The target is a universal stress protein family protein from Actinomycetes: MTIVVGHLATAEGQEALNAAIAEGERTGGEVVVVVSRRDGAVPETEDAELDQLGARFVDAGVTHQIRVVNESVDVADDLVSAALEVDADLLVIGLRRRSPVGKLILGSNAQRILLEAPCPVLAVKPARP

The starting design is a 63-residue minibinder: MFDFDLKKLKKPKEVTLEELIELIDEYDEYKFIIQPGRKGKKQFIFRHEKEDGTTYYNPFRLV

Structure prediction before any mutation:
Amino acid sequence: MTIVVGHLATAEGQEALNAAIAEGERTGGEVVVVVSRRDGAVPETEDAELDQLGARFVDAGVTHQIRVVNESVDVADDLVSAALEVDADLLVIGLRRRSPVGKLILGSNAQRILLEAPCPVLAVKPARP
Amino acid sequence: MFDFDLKKLKKPKEVTLEELIELIDEYDEYKFIIQPGRKGKKQFIFRHEKEDGTTYYNPFRLV
């Protein structure tokens, strides 16, 4: 079983990552983490984040790959393309709210992923405060 | 990997994208699976897991 998830610095991105780790633990599946980078430069602080990202999977005992997409233009395309390339069984995304007590919103990336994903999508919504 | 039978699905409820998001927001589950429906038509199948381990499915179609 192969699970695809994006690494995003947002709260909903982190919840998606946590859910993907949990699915890897539950299923024994491999998690492919897609890191979209704008521009061709690779800052040293991002390398440290990749190391910390990998350690989370190792600590959970979950098999993983990290795929970096340099000069990324469209995060949703990066995720859908990765899911196609690895023949993914699941694509994990996080949903967000307009505010901590606001209504759930479906951003353009999430909408495109739902419409274009080649596999089932696990959507994780934020916990209500 | 997800064990649902298309033959058991009820007729999909037609919803706008805004209505679909409101339904997702009203559900108690913090995680749920959205699956593409039948070939040639976009149909979303929500898989809900109850605390007792049973699952049920709600099919929707965007209009």
């Amino acid at each position: 079983m192969t699970i695809v998830v994006g690494h995003l610095a947002t709260a909903e991105g982190q919840e998606a990552l946590n859910a993907a780790i949990a699915e890897g633990e539950r299923t024994g599946g491999e998690v492919v983490v897609v890191v979209s980078r704008r521009d061709g430069a690779v800052p040293e602080t991002e390398d440290a984040e990749l190391d910390q990202l990998g350690a989370r999977f190792v600590d959970a005992g979950v098999t993983h790959q990290i795929r970096v997409v340099n000069e990324s233009v469209d995060v949703a395309d990066d995720l859908v393309s990765a899911a196609l390339e690895v023949d993914a069984d699941l694509l994990v995304i996080g949903l967000r709210r307009r505010s901590p007590v606001g209504k759930l919103i479906l951003g353009s990336n999430a909408q495109r992923i739902l419409l274009e994903a080649p596999c089932p999508v696990l959507a994780v919504k934020p916990a209500r405060p | 990997m997800f064990d649902f039978d298309l033959k058991k699905l009820k007729k999909p409820k037609e919803v706008t994208l805004e209505e679909l998001i409101e339904l997702i927001d009203e559900y108690d589950e913090y995680k749920f699976i959205i699956q593409p429906g039948r070939k040639g038509k976009k149909q979303f199948i929500f898989r809900h897991e109850k605390e007792d381990g049973t699952t049920y499915y709600n099919p929707f179609r965007l209009v």

The site combines a target strand, Val121 to Val124, with Pro120 and Lys125 at its ends, and a neighbouring nonpolar patch that includes Leu104, Leu106 and Leu114. The binder's second strand, Lys31 to Pro36, pairs with the target strand through backbone hydrogen bonds from Phe32 to Ala123 and from Ile34 to Val121. The binder's first helix brings Leu17, Ile21 and Ile24 to the patch, and its Asp25 forms a salt bridge with the target's Arg97. The end of that helix and the following loop surround Lys125 with backbone hydrogen bonds.

All structures and binding effects here are predicted by computation, and none has been measured. Each round alters the incumbent, the best design so far, and is compared with it. Residues numbered above 63 belong to the target, and lower numbers are the binder's unless stated otherwise.

Round 1 introduces F2Y/Y30P/G40E, which is predicted to be beneficial. Pro30 keeps the backbone hydrogen bond that Tyr30 made with Lys125, and its ring may stiffen the loop leading into the paired strand. Tyr2 gives up the contacts of Phe2 with Leu90 and Pro120, while Glu40, like the glycine before it, has no steady partner. Elsewhere Phe32 gains Leu95, and Asp25 loses a hydrogen bond to the Leu104 backbone. The credit cannot be divided, and all three changes pass into the new incumbent.

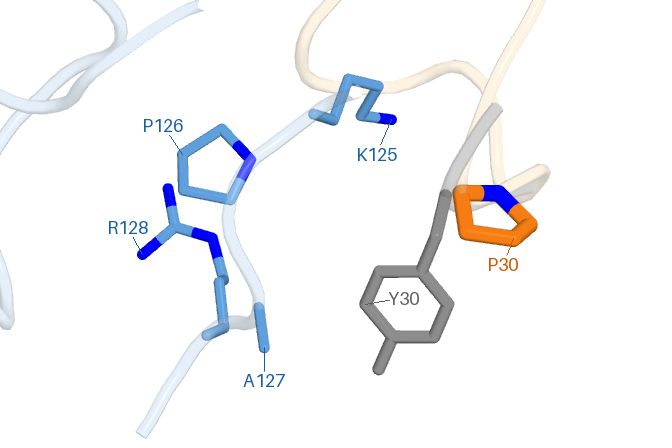
Y30P beside target Lys125, Pro126, Ala127 and Arg128, with the old side chain gray, the new one orange and the target's residues blue. Here and below, any dashes link polar atoms that lie close in one sampled model; the discussion ignores those that don't recur across predictions.

In round 2, I24V/P30Q/L62F is inferior by the score. The shorter Val24 retains the backbone bond to Lys125 but loses the packing of Ile24 against Leu104 and Lys125. Gln30 also keeps its backbone bond, though without proline's rigidity. Phe62 reaches Leu115, which Leu62 only grazed, but this apparently does not compensate, and the set is dropped.

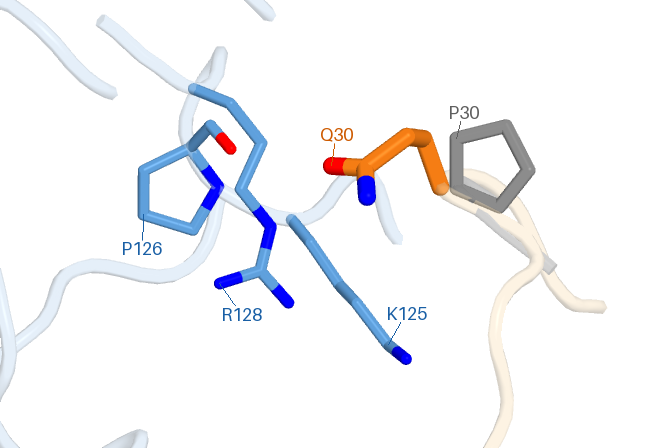
P30Q with target Lys125, Pro126 and Arg128.

Round 3 tries I21M/P30I/I34V, a combination predicted to be deleterious. Ile34 rested against Leu114 and hydrogen-bonded to the Val121 backbone, whereas Val34 only brushes that region. Ile30 trades the backbone bond with Lys125 for side-chain contact, and Met21 keeps Leu106 but exchanges Leu104 for Ile105. Looser pairing at both ends of the strand is a plausible cause, and the incumbent stands.

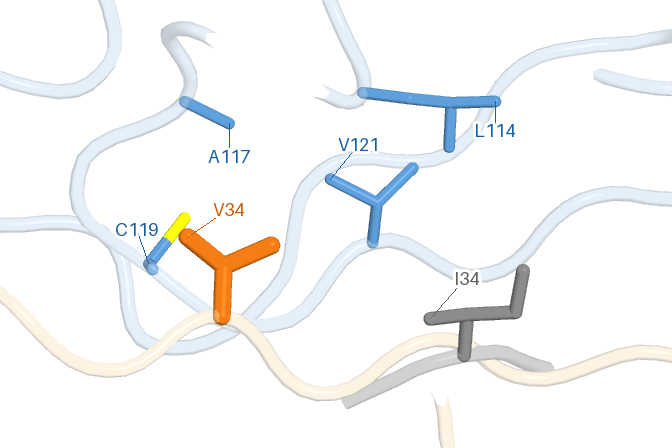
I34V near target Leu114, Ala117, Cys119 and Val121, with the old binder laid onto the new pose.

I21L/I33R/K42F, in round 4, is predicted to be harmful and is not kept. Leu21 merely skims Leu104, where Ile21 met both Leu104 and Leu106. Arg33 lies against Pro120 instead of Leu122, putting a charge on a largely nonpolar surface. Phe42 loses even the faint contact that Lys42 had with Leu115. The cost probably lies in the lost hydrophobic packing, though no single change is isolated.

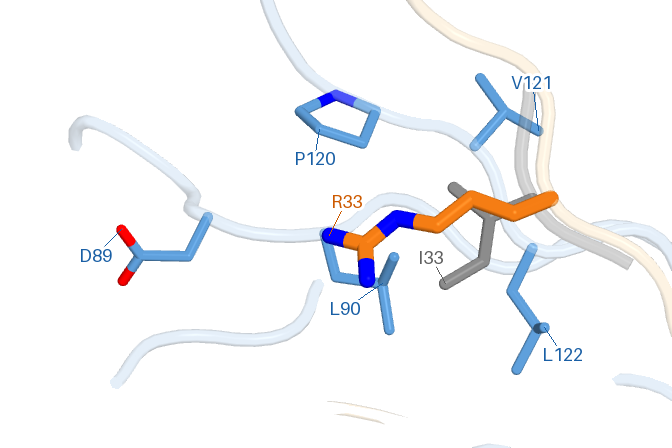
I33R among target Asp89, Leu90, Pro120, Val121 and Leu122.

Round 5 makes E29Q/I33K/P36Q, and the result is inferior by the score. Gln29 preserves the backbone bond to Lys125 but removes a negative charge near that lysine. Lys33 leaves Leu122 for Leu90 and Pro120, and Gln36 swaps the proline's contact with Cys119 for a hydrogen bond to the Leu115 backbone. As with arginine, a long cationic side chain at 33 seems a poor substitute for isoleucine. The changes are discarded.

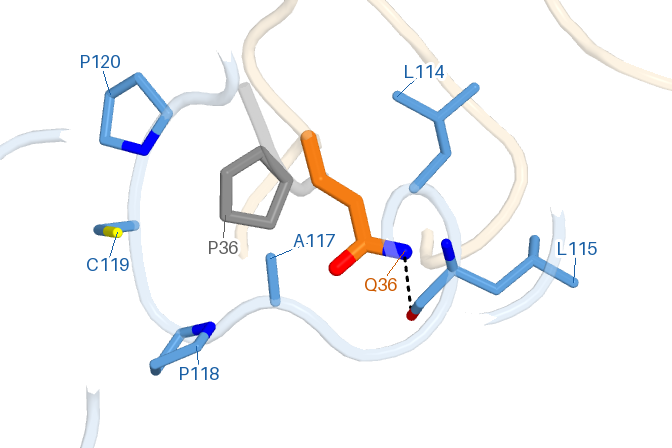
P36Q with target Leu114, Leu115, Cys119 and Pro120.

For round 6 the changes are L20A/I21L/L62F, together predicted to be neutral. Ala20 and Phe62 lose the marginal contacts their leucines had with Leu106 and Leu115, respectively. Leu21 this time spans Leu104, Ile105 and Leu106, so leucine can fit here and need not be what hurt round 4. Elsewhere gains and losses may cancel: Leu17 reaches Leu106, for example, while Ile24 lets go of Leu104. The incumbent is retained.

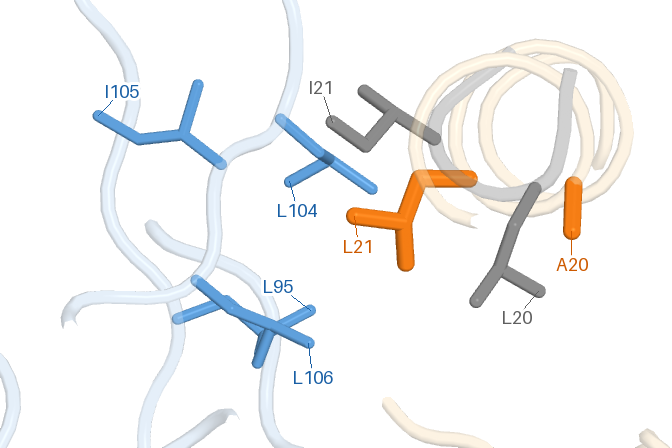
I21L and L20A beside target Leu95, Leu104, Ile105 and Leu106.

Round 7 brings P30L/K31E/P36K, predicted to be deleterious. Leu30 no longer makes the backbone bond with Lys125. Lys31 lay across Leu122 and Val124, probably using its long aliphatic stem, and the shorter Glu31 only grazes Ala123. Lys36 loses Cys119 and finds no other partner. A new salt bridge from Asp28 to Arg128 evidently cannot offset a strand loosened along its length, so nothing carries forward.

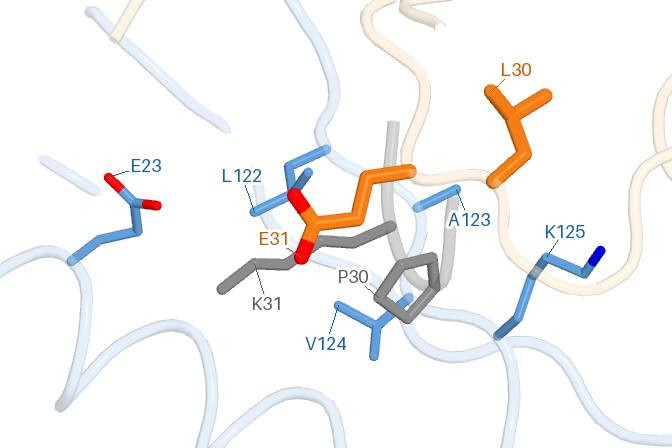
K31E and P30L with target Glu23, Leu122, Ala123, Val124 and Lys125.

Round 8 tests P36V alone, and it is predicted to be harmful. Pro36 sat against Cys119, whereas Val36 makes only glancing contact with Leu114. Valine is similar in size and also nonpolar, which suggests that the shape of the ring or its restraint on the backbone matters at this end of the strand. The proline stays.

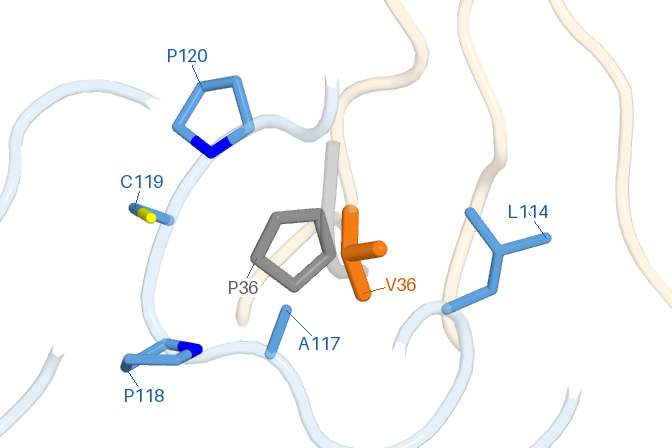
P36V near target Leu114, Ala117, Pro118, Cys119 and Pro120.

L17A/Y27F/P30I follows in round 9 and is inferior by the score. Ala17 falls short of Gln111, which Leu17 touched. Phe27 keeps the backbone bond to Lys125, but Ile30 loses its own, as it did in round 3. Either loss could account for the outcome, and the incumbent is unchanged.

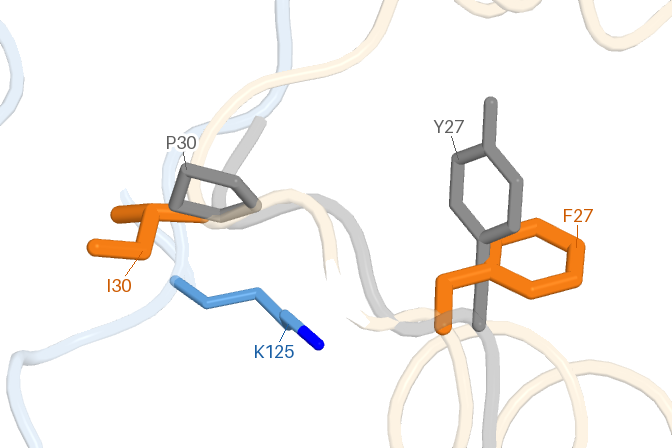
P30I and Y27F around target Lys125.

In round 10, the single change L17I is predicted to be helpful. Both side chains lie against Gln111 from the binder's first helix. The only new interaction is a distant one, a hydrogen bond from Lys39 to the Ala117 backbone. The branched isoleucine may seat the binder a little differently, but the local contacts do not explain the gain. Ile17 joins the incumbent.

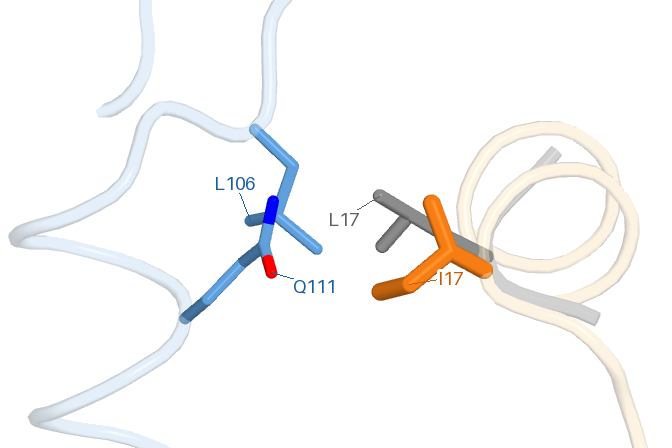
L17I beside target Leu106 and Gln111.

Round 11 applies K7E/L23A/F32P, which is predicted to be strongly deleterious. Binder positions 7 and 23 have no steady target contact before or after. Pro32 still hydrogen-bonds to the Ala123 backbone and touches Ala123 and Lys125, but it cannot reach Leu95 as the phenyl ring did. The pose shifts, and Leu20 loses contact with Leu106. Suspicion falls on position 32, although the other changes could act through the binder's fold. All three are rejected.

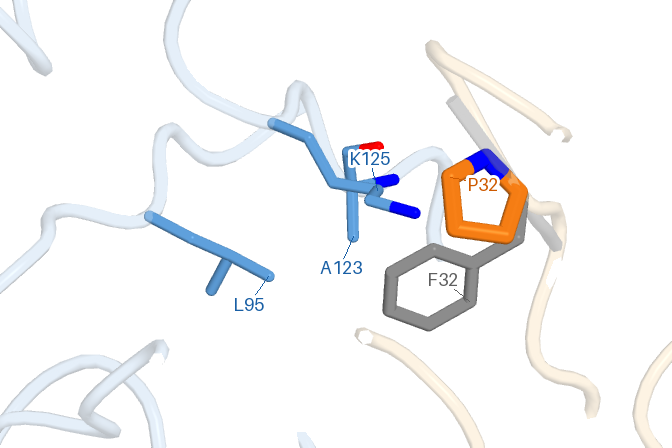
F32P with target Leu95, Ala123 and Lys125.

Round 12 makes only Y27E, and the design is far inferior by the score. The backbone bond from this loop position to Lys125 survives, but the pose shifts, Pro30 loses its bond with Lys125, and Ile17 and Leu20 come away from Gln111 and Leu106. An acid near a lysine might look attractive, yet the loop seems to need a bulky, uncharged side chain to hold its shape. The change is dropped.

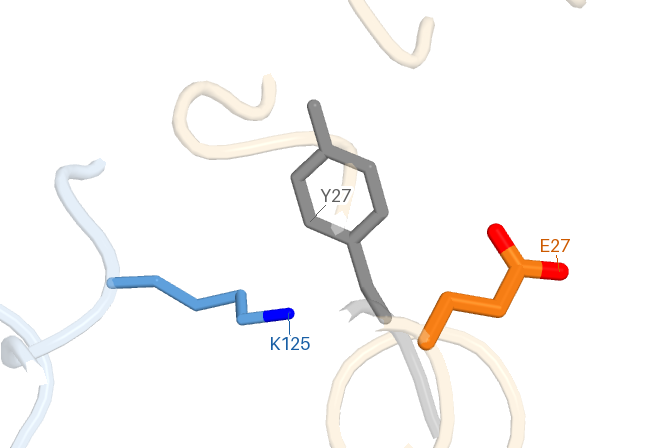
Y27E at target Lys125, with the old binder laid onto the new pose.

Round 13 combines Y27M/I45V/H48Y and is superior by the score. Met27 keeps the backbone bond to Lys125 and adds side-chain contact with it, plausibly because a flexible nonpolar chain can follow the lysine's stem. Positions 45 and 48, in the binder's third strand, remain out of contact. Tyr2 now touches the target's Met1 and hydrogen-bonds to the target's Glu23 and Arg26, while Leu20 loses Leu106. Met27 is the most direct explanation but is not tested alone, and the three changes together define the new incumbent.

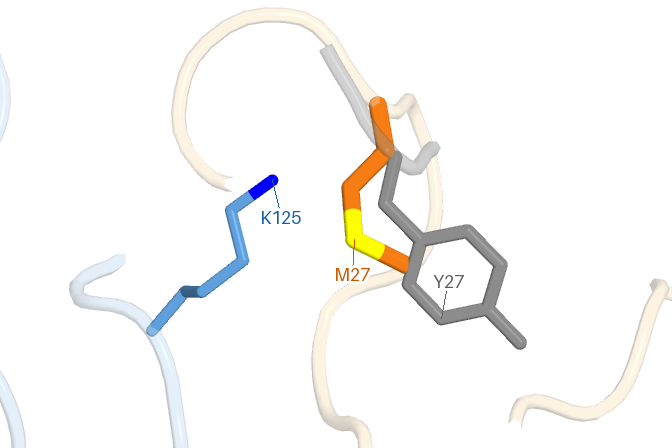
Y27M at target Lys125.

F32P by itself, in round 14, is predicted to be very harmful. The proline again keeps a backbone bond with Ala123 and loses Leu95, and elsewhere Met27 no longer leans on Lys125 nor Ile33 on Pro120. Proline lacks both the reach of the aromatic ring and an amide hydrogen for strand pairing, and either deficit could matter. This change alone is enough for a loss like that of round 11, so Phe32 remains.

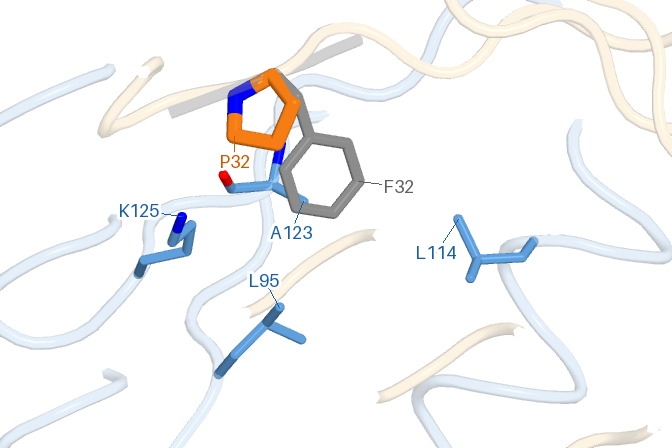
F32P among target Leu95, Leu114, Ala123 and Lys125.

Round 15 tries Q35Y, which is predicted to be harmless but no improvement. Tyrosine rests against Pro120 just as glutamine did, suggesting that this strand position has room for different side chains. Tyr2 loses its contacts with the target's Met1, Glu23 and Arg26 at no evident cost, so those may contribute little. The incumbent keeps Gln35.

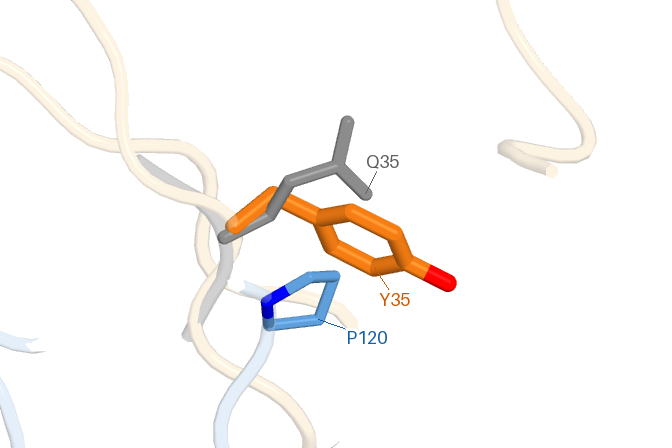
Q35Y against target Pro120.

In round 16, F32P/Q35Y/E51P is inferior by the score. Pro32 holds the Ala123 backbone bond and the contact with Lys125, but its side chain now misses both Leu95 and Ala123. Tyr35 stays on Pro120, and loop position 51 is away from the target with either residue. Given rounds 14 and 15, F32P is the likely cause, though the contacts do not show why the penalty is smaller here. The set is not adopted.

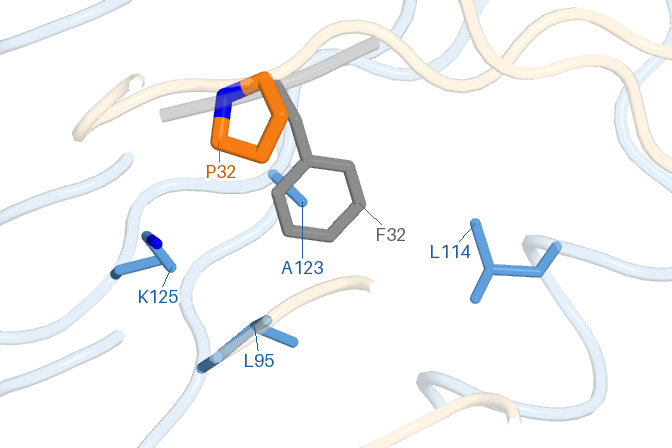
F32P with target Leu95, Leu114, Ala123 and Lys125.

Round 17 changes D3N, with an effect predicted to be neutral. Neither residue makes steady contact with the target from the binder's N-terminal loop, so the charge here appears unimportant. Asp3 is left in place.

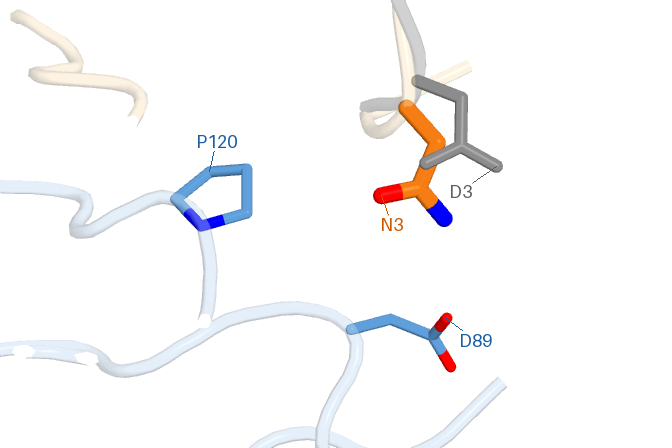
D3N with target Asp89 and Pro120.

Round 18 introduces E29K/P30D/P36T, predicted to be severely deleterious. Lys29 and Asp30 keep their backbone bonds with Lys125, but the first puts a like charge near that lysine and the second frees the loop from proline's restraint. Thr36 leaves Cys119 and Pro120 and only brushes Leu114, much like the valine in round 8. Contacts of Met27 with Lys125, Lys31 with Leu122 and Phe32 with Leu95 also disappear. Removing the prolines at both ends of the strand may unsettle everything between them, and the incumbent stands.

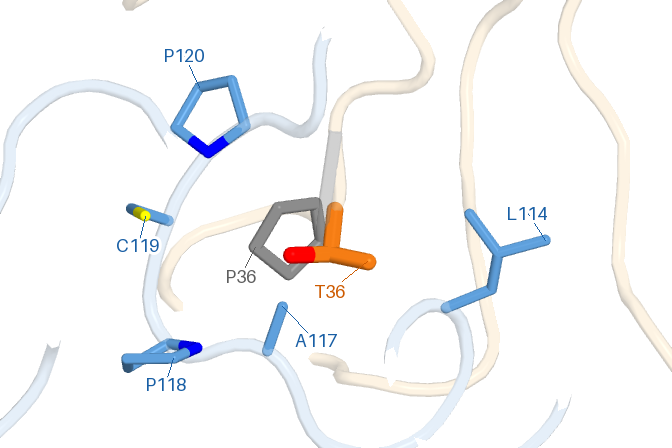
P36T near target Leu114, Ala117, Pro118, Cys119 and Pro120.

I17L, in round 19, reverses the change of round 10 and is predicted to be neutral. Leucine meets Gln111 as isoleucine did, while Lys39 loses a contact with Glu116. The earlier advantage of isoleucine therefore seems modest or dependent on the rest of the sequence. Ile17 is kept.

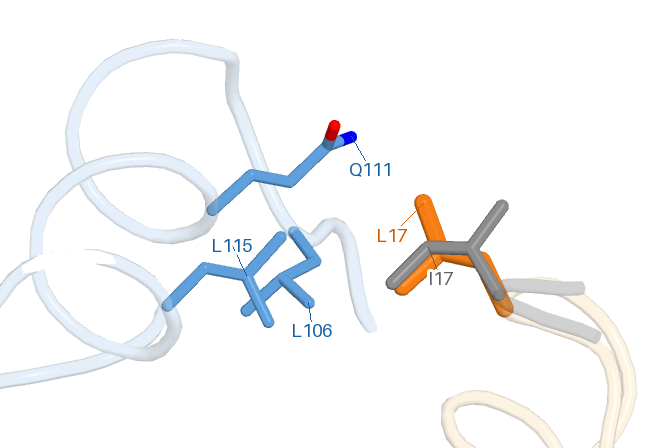
I17L beside target Leu106, Gln111 and Leu115.

The best design overall comes from round 13 and carries F2Y/L17I/Y27M/Y30P/G40E/I45V/H48Y. It is far superior to the start by the score, and its interface is predicted with confidence.

Its sequence is: MYDFDLKKLKKPKEVTIEELIELIDEMDEPKFIIQPGRKEKKQFVFRYEKEDGTTYYNPFRLV

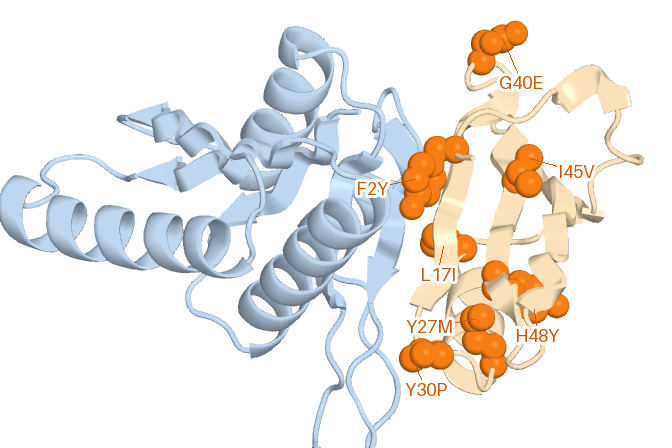
The whole final complex, with the target pale blue, the binder pale orange and the side chains that differ from the start as orange spheres.

For this target, the predictions favor a binder strand paired with the Val121 and Ala123 backbone and supported by nonpolar packing. The clearest preferences are phenylalanine at 32, reaching Leu95, and proline at 36, against Cys119 and Pro120. Evidence from combined changes also supports Lys31 on Leu122, Ile33 on Pro120 and Leu122, and Ile34 on Leu114, while position 35 accepts glutamine or tyrosine.

Around Lys125, the favored loop offers backbone hydrogen bonds from positions 24, 27, 29 and 30, with a bulky uncharged residue such as methionine at 27 and probably proline at 30. The helix does best with isoleucine or leucine at 17 and 21 and isoleucine at 24, covering Gln111, Leu106 and Leu104. In the final model, Glu22 pairs with Lys103 and Asp25 with Arg97 and Arg128, though neither acid is tested directly.

The predictions argue most firmly against proline at 32, glutamate at 27 and replacing Pro36. More tentatively, they disfavor positive charges at 29 or 33 and shorter side chains at 17, 24, 31 or 34. New polar contacts at the rim do not make up for lost packing along the paired strand in these models.